Reshaping a nanobody against YhbY

Our target is YhbY, a ribosome assembly RNA-binding protein from Bacillota, possibly just one domain of it: MLTTKQKAYLRSLAQTERPIFQVGKDSISDNLVKTVSDALRVRELIKVSILKNAPGDVKEIAFDLARLTKSELIQVIGRQVVLYKKAKEPKILLP

Our binder starts as this nanobody: EVQLVESGGGVVQPGGSLRLSCVASRIIVSSRFMAWYRQTPGNQRDWLATISRSGNIYYADSVKGRFTVSRDNAKNTVYLQMNSLRPEDTALYYCRDLDDRYWGQGTLVTVSS

Predicted structure:
Amino acid sequence: MLTTKQKAYLRSLAQTERPIFQVGKDSISDNLVKTVSDALRVRELIKVSILKNAPGDVKEIAFDLARLTKSELIQVIGRQVVLYKKAKEPKILLP
Amino acid sequence: EVQLVESGGGVVQPGGSLRLSCVASRIIVSSRFMAWYRQTPGNQRDWLATISRSGNIYYADSVKGRFTVSRDNAKNTVYLQMNSLRPEDTALYYCRDLDDRYWGQGTLVTVSS
Repeated sequence: MLTTKQKAYLRSLAQTERPIFQVGKDSISDNLVKTVSDALRVRELIKVSILKNAPGDVKEIAFDLARLTKSELIQVIGRQVVLYKKAKEPKILLP
Repeated sequence: EVQLVESGGGVVQPGGSLRLSCVASRIIVSSRFMAWYRQTPGNQRDWLATISRSGNIYYADSVKGRFTVSRDNAKNTVYLQMNSLRPEDTALYYCRDLDDRYWGQGTLVTVSS
């Protein structure tokens, strides 16, 4: 479980990241879950954009995606979502 | 409107089993991510499991190995098979279509020692 300081650190790291995945009109798909999970395994911290045509609430989509990928929901700002998953060999050193 | 009806709850002894059903109308369960949740009084709903459109199944760590999700597309129904039940599994159980905000009435499971 991440501490408040650790989450704040991850949010600061994410400020300069660009979204590398999008959730669109088809919402969460099996392929999206797999590709996001694969990216988290390598990068640990990623940003996902929830497009305006995505059905439903941005925060609910963000929680669902975190659950399905076994990751931590770090931040939701506007329609951007930051997810974190510690790798077996961590690259991000948490405070 | 979309309607989800949970059933199959009841009173069981610890170690027992129950199978819950979620019958859907006005959506096709195989075209949706369908999920099971549970809730105890005064707490937020806890996610338990999700079955994807293609049939991939995702479980919360707390129930993995004890609970199994399946679906019967001909009956437009999603199932939750609960084995090795414990008193802490006592809750109101809900199914949900992840794309919609609709919740059913839930079905009560009581595990009493």

Numbering runs sequentially along each chain, with no antibody scheme. Every structure and every effect on binding here is computed rather than measured.

The site combines the target's helical residues D30, V33, E60, D64, R67 and L68 with loop residues K25 to S29, P55 and K70. From the binder's CDR1 loop, F33 lies against target I28, S29, D30 and L68. In CDR2, S52, S54 and N56 hydrogen-bond to target D30, while T50 and Y58 rest on L68. CDR3 reaches target S27, E60 and D64, and framework Y37 and W47 meet target R67. Each round modifies the running best, initially this starting design.

Round one makes the swaps S54G, L98I and R101N, and the result is a large predicted loss. Glycine removes a hydroxyl bonded to target D30, isoleucine reshapes the side chain lying on target D64, and asparagine drops a positive charge near target D57 and E60. The variant has no reliable placement, so we cannot say which matters.

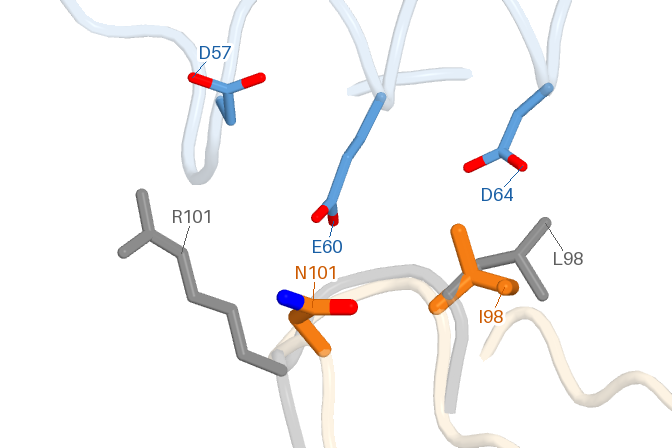
L98I and R101N are laid onto the earlier pose near target D57, E60 and D64, with old side chains gray, new ones orange and target residues blue. These views use one predicted model apiece and draw its polar contacts as dashes; some don't hold up in repeat predictions, and the text doesn't count them.

Round two tries D99N and R101K in CDR3, and this design is predicted to bind more tightly. Binder D99 hydrogen-bonds to target S27, whereas N99 bonds to the backbone of I28. Binder R101 only grazes target D57 and E60, while K101 settles against G56. Shedding a negative charge may suit this acidic surface, though neither swap is tested alone. Binder R53 loses its bond to target I28, and Y58 its contact with V33. Both swaps enter the running best.

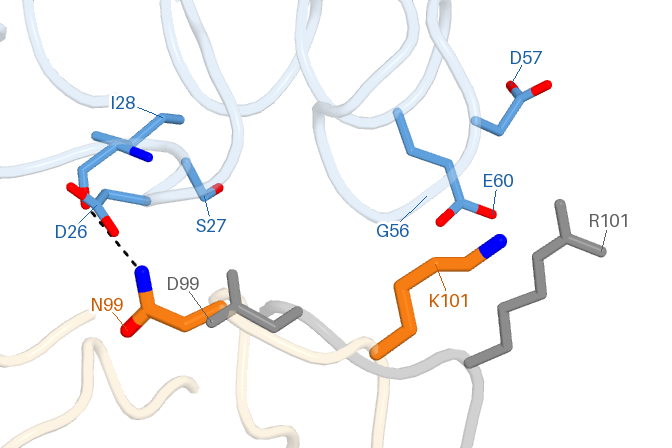
D99N and R101K appear with target D26, S27, I28, G56, D57 and E60.

In round three, R96H, L98Y and K101E bring a large predicted loss. In the running best, R96 forms salt bridges with target E60 and D64, L98 lies against D64, and K101 against target G56. No trustworthy complex emerges, plausibly because CDR3 becomes more negative and gains a bulky ring opposite those acids.

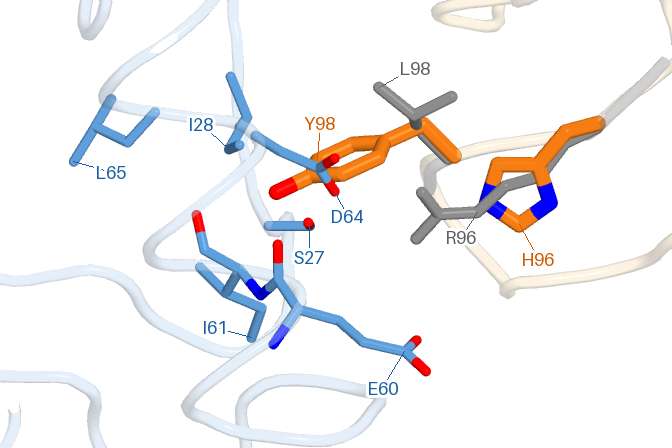
L98Y and R96H are overlaid on the earlier pose with target S27, I28, E60, I61, D64 and L65.

Round four pairs Y58E with D100E and is predicted to bind far more weakly. Binder Y58 covers target L68, while D100 only brushes target P55. Trading an aromatic ring for a charge beside leucine seems the likelier problem, but the variant's position is too uncertain to tell.

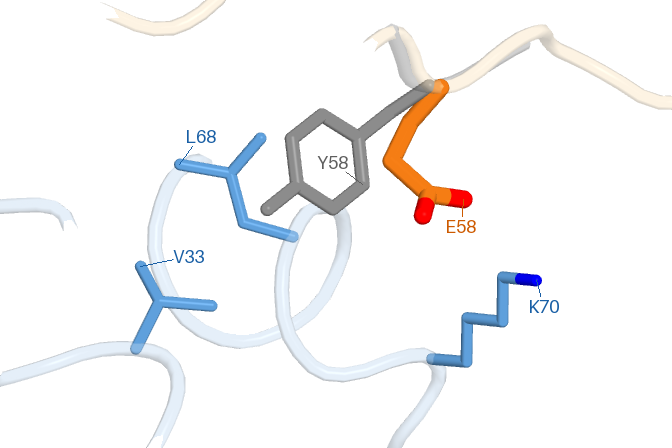
Y58E is placed on the earlier pose beside target V33, L68 and K70.

For round five we have S52G and S54R, and a large predicted loss. Both binder serines hydrogen-bond to target D30. Arginine could in principle pair with that aspartate, yet no convincing fit appears, suggesting that short hydrogen-bond donors serve it better.

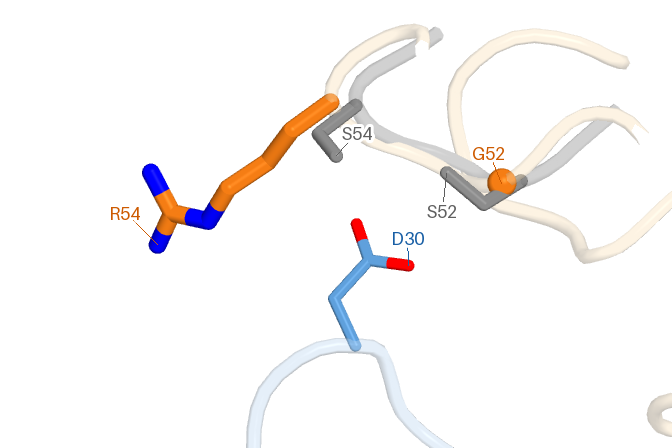
S54R and S52G are shown with target D30.

Round six combines S52D, R53M and L98V, and the predicted loss is large. Binder 52 turns from a hydrogen-bond partner of target D30 into a like charge, while methionine removes a positive charge that skims the same residue. Valine shortens the side chain on target D64. Repulsion is a reasonable guess, with no dependable structure to check.

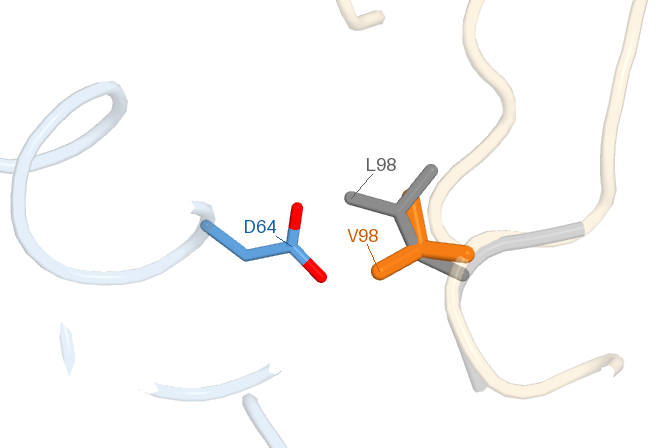
L98V is superimposed on the earlier pose next to target D64.

With T50S, S52D and L98Q, round seven is predicted to bind much more weakly. Binder T50, which rests on target L68, gives up a methyl group, and the leucine against target D64 becomes polar. Aspartate again replaces a donor to target D30. Any of these might explain why the nanobody finds no clear seat.

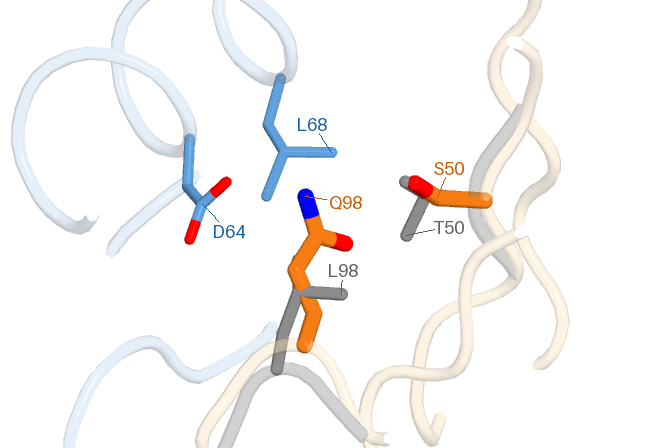
L98Q and T50S are laid over the earlier pose with target D64 and L68.

Round eight brings S52D, S54F and K101L, for a large predicted loss. Both serine hydroxyls bonded to target D30 disappear, and the lysine on target G56 becomes hydrophobic. The complex is unresolved, as with every S52D variant, although that swap always has company.

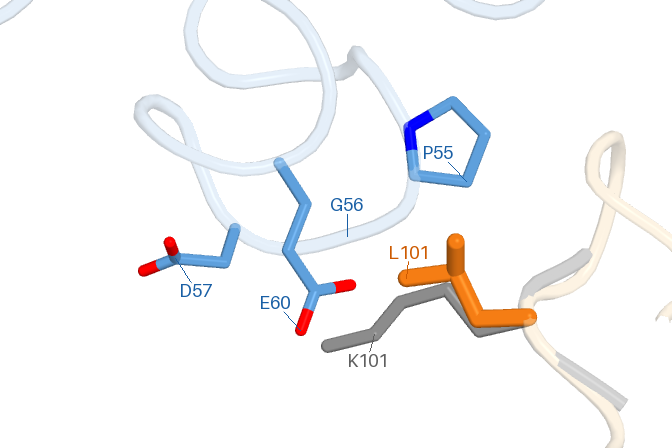
K101L is mapped onto the earlier pose near target P55, G56, D57 and E60.

Round nine, with S54N, R96H and L98H, is predicted to bind more weakly. Binder N54 keeps the hydrogen bonds to target D30 and adds packing, and H98 stays against target D64 and adds a hydrogen bond. But H96 holds nothing steadily, where arginine bridges target E60 and D64. Elsewhere, binder Y58 regains target V33, binder Y59 and D61 engage target K70, and binder N99 loses target I28. The missing salt bridges may outweigh the additions.

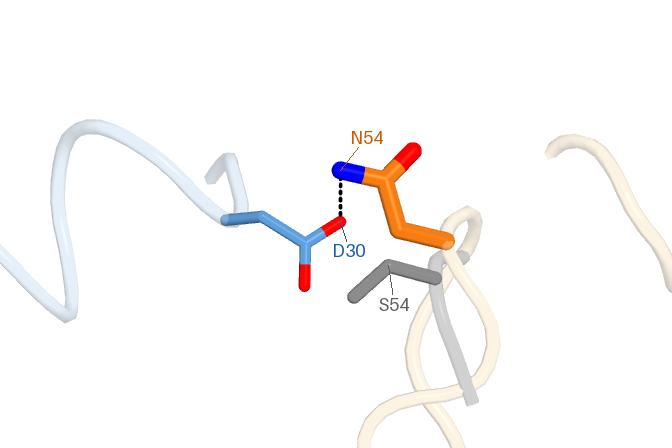
S54N is drawn beside target D30.

In round ten, S52Y and K101N produce a large predicted loss. A bulky ring replaces the small serine bonded to target D30, and asparagine replaces the lysine on target G56. Crowding near D30 is plausible, but the new contacts cannot be read with confidence.

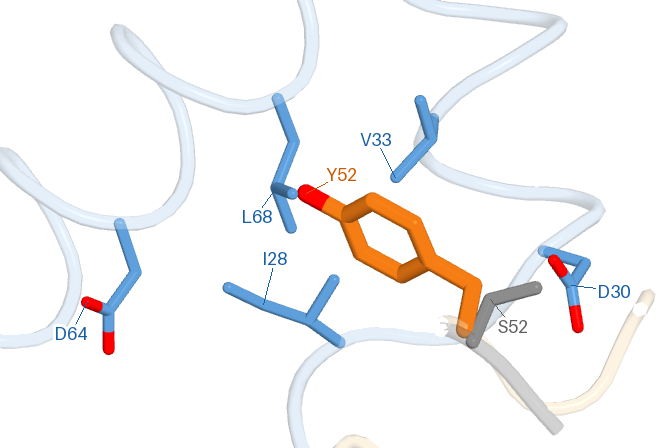
S52Y is overlaid on the earlier pose among target I28, D30, V33, D64 and L68.

Round eleven introduces T50W and S52H, and the design is predicted to bind far more weakly. Two small CDR2 residues, one lying on target L68 and one bonded to target D30, both become rings. No credible arrangement results, perhaps because there is too little room.

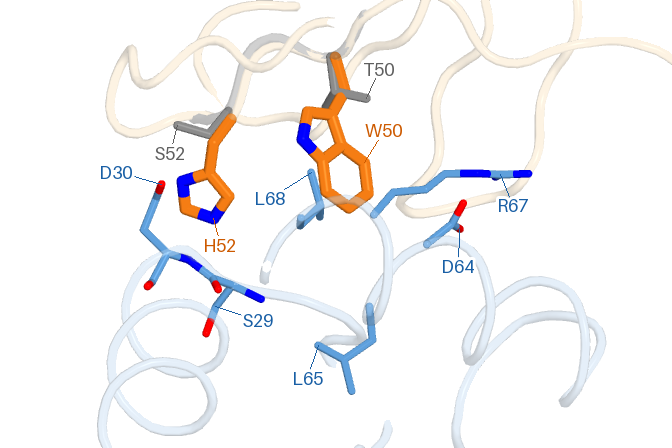
T50W and S52H are set on the earlier pose with target S29, D30, D64, L65, R67 and L68.

Round twelve takes S54N, L98K and K101N to a large predicted loss. The original residues meet target D30, D64 and G56, respectively, and their replacements cannot be placed reliably. Since N54 keeps its bonds in round nine, suspicion leans toward CDR3, where offering target D64 a lysine does not rescue this combination.

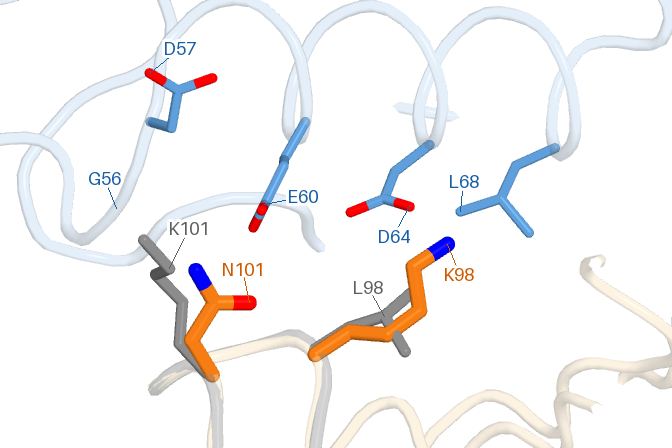
L98K and K101N are superimposed on the earlier pose with target G56, D57, E60, D64 and L68.

The swaps in round thirteen are R53Y, S54Y and R96H, and the predicted loss is large. Two tyrosines arrive where binder R53 brushes target D30 and S54 bonds to it, and the arginine bridging target E60 and D64 goes. Added bulk and lost positive charge could both contribute to the lack of a settled complex.

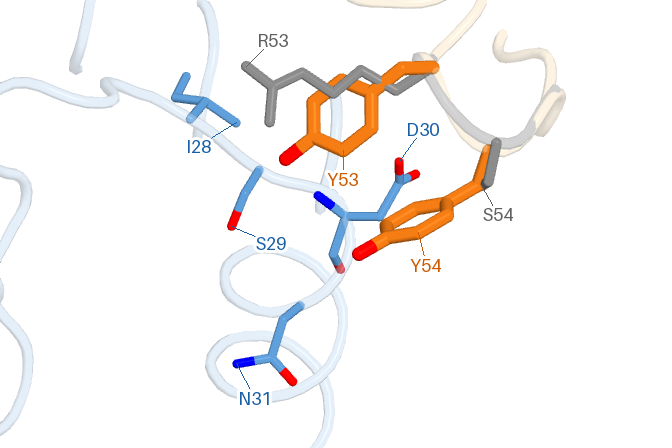
S54Y and R53Y are laid onto the earlier pose near target I28, S29, D30 and N31.

Round fourteen tests F33Y with S54G and is predicted to bind much more weakly. Binder F33 nestles among target residues including I28 and L68, where an extra hydroxyl may fit poorly. However, glycine also removes a donor to target D30, and without a reliable structure we cannot separate the two.

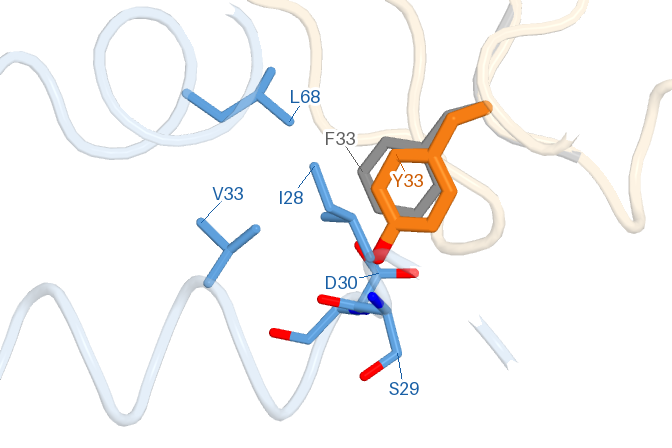
F33Y is placed on the earlier pose among target I28, S29, D30, V33 and L68.

Round fifteen combines S54T, N99K and K101N, for a large predicted gain. Binder T54 keeps serine's backbone and side-chain hydrogen bonds to target D30 and, with its extra methyl group, also presses against it. Binder K99 trades asparagine's bond to the target I28 backbone for packing against D26 and P55, where a long, positive side chain may suit the acidic loop. Binder N101 gives up target G56 and has no lasting partner, while Y58 recovers target V33. The contacts point toward positions 54 and 99, though neither is isolated. All three swaps enter the running best.

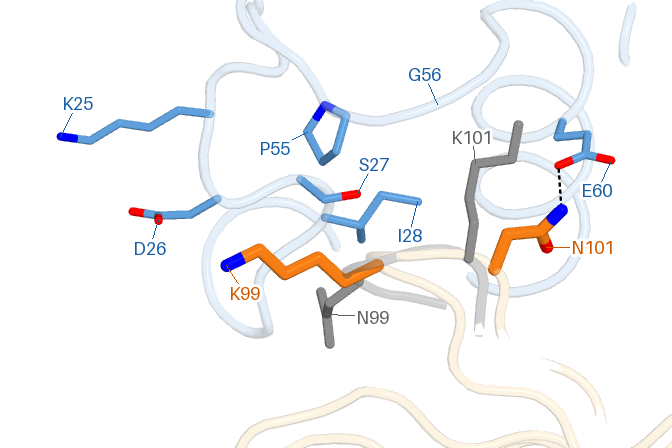
N99K and K101N appear with target K25, D26, S27, I28, P55, G56 and E60.

In round sixteen, R96K and L98G give a predicted loss. Binder R96 now bridges target D64, whereas lysine bridges E60, still near the like charge of target R67. Glycine forfeits leucine's packing on D64. Binder Y37 gains contact with target R67, and N56 and Y58 with target D30, but F33 loses target V33, and T54 loses its packing and backbone bond to D30. The changes in CDR3 seem to shift the wider interface.

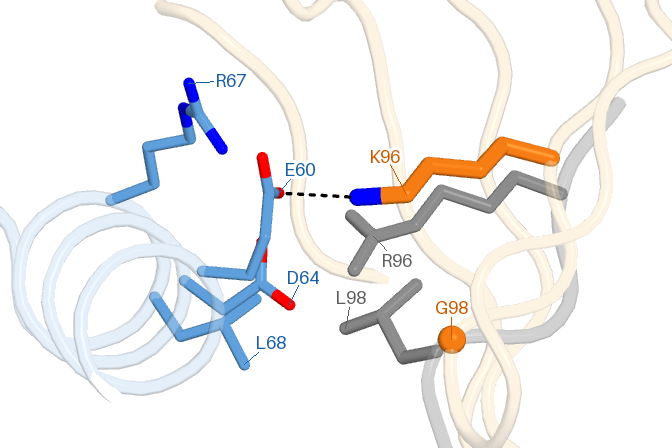
R96K and L98G are shown with target E60, D64, R67 and L68.

Round seventeen uses R53K, Y58H and L98F, and is predicted to bind far more weakly. In the running best, R53 bonds to the backbone of target D26 and I28, Y58 spans target V33 and L68, and L98 lies on target D64. Lysine lacks arginine's forked set of donors, histidine is smaller than tyrosine, and phenylalanine is bulkier than leucine. Each could disturb the fit, and no firm placement emerges.

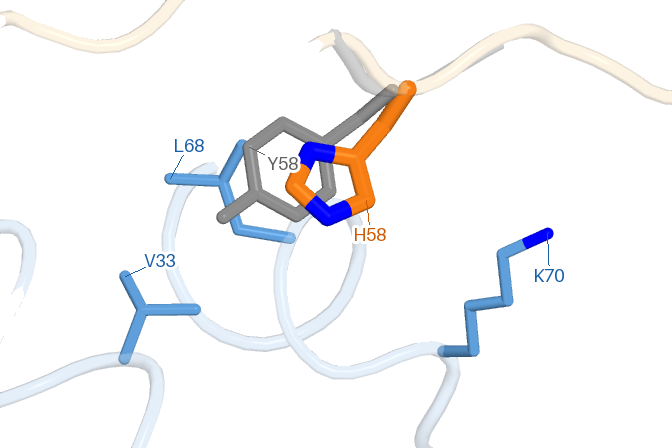
Y58H is overlaid on the earlier pose beside target V33, L68 and K70.

Round eighteen pairs F33L with N101Y, and the result is a large predicted loss. Binder F33 touches target I28, S29, D30, V33 and L68, but leucine keeps only I28 and S29. Binder Y101, unlike the idle asparagine, lies against target E60 and I61 and hydrogen-bonds to D64. Meanwhile binder R96 loses its bridge to D64 and its proximity to target R67, and T54 stops packing on target D30. The new tyrosine contacts apparently cannot repay these losses, and may even displace R96.

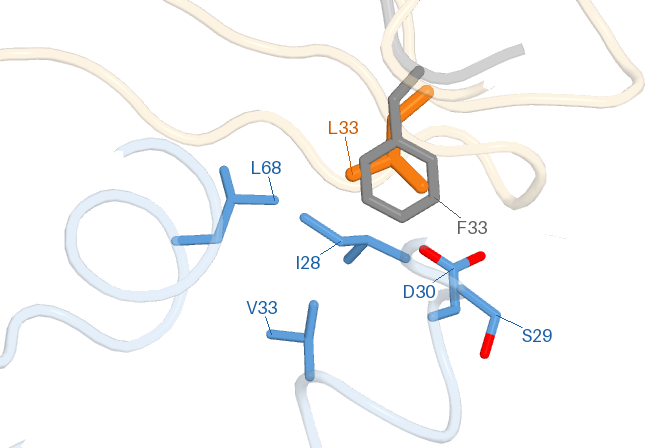
F33L is drawn with target I28, S29, D30, V33 and L68.

The best design overall comes from round fifteen. It differs from the start by S54T, D99K and R101N, has a confidently modelled interface, and is predicted to bind far more tightly: EVQLVESGGGVVQPGGSLRLSCVASRIIVSSRFMAWYRQTPGNQRDWLATISRTGNIYYADSVKGRFTVSRDNAKNTVYLQMNSLRPEDTALYYCRDLKDNYWGQGTLVTVSS

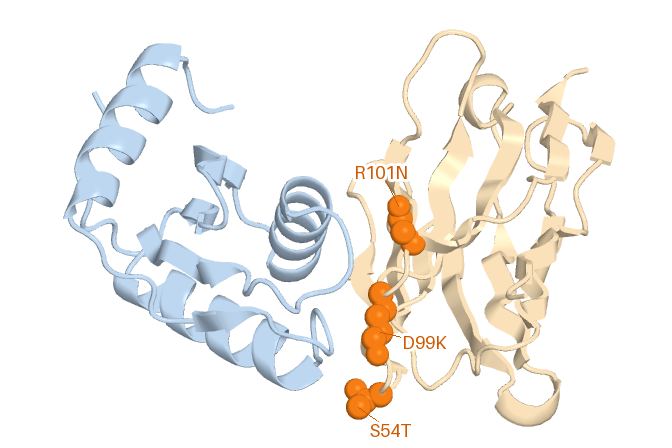
The whole final complex shows the target in pale blue and the binder in pale orange, with the side chains changed by S54T, D99K and R101N as orange spheres.

So what does YhbY want from a binder? Swaps always come in groups here, so preferences at single positions are inferences. The predictions favor surrounding target D30 with compact hydrogen-bond donors: serine at binder 52, threonine at 54 and asparagine at 56, with R53 bonding to the nearby target backbone. They favor covering the hydrophobic patch around target V33 and L68 with binder F33, T50 and Y58, while framework Y37 and W47 hold target R67.

In CDR3, they favor arginine at 96 and leucine at 98 against target D64, and lysine at 99 along target D26 and P55. Binder 101 needs no steady contact. They argue against glycine or bulky side chains at binder 52 and 54, against adding negative charge opposite the target's acids, and against giving up the phenylalanine at 33 or the arginine at 96 in exchange for contacts elsewhere.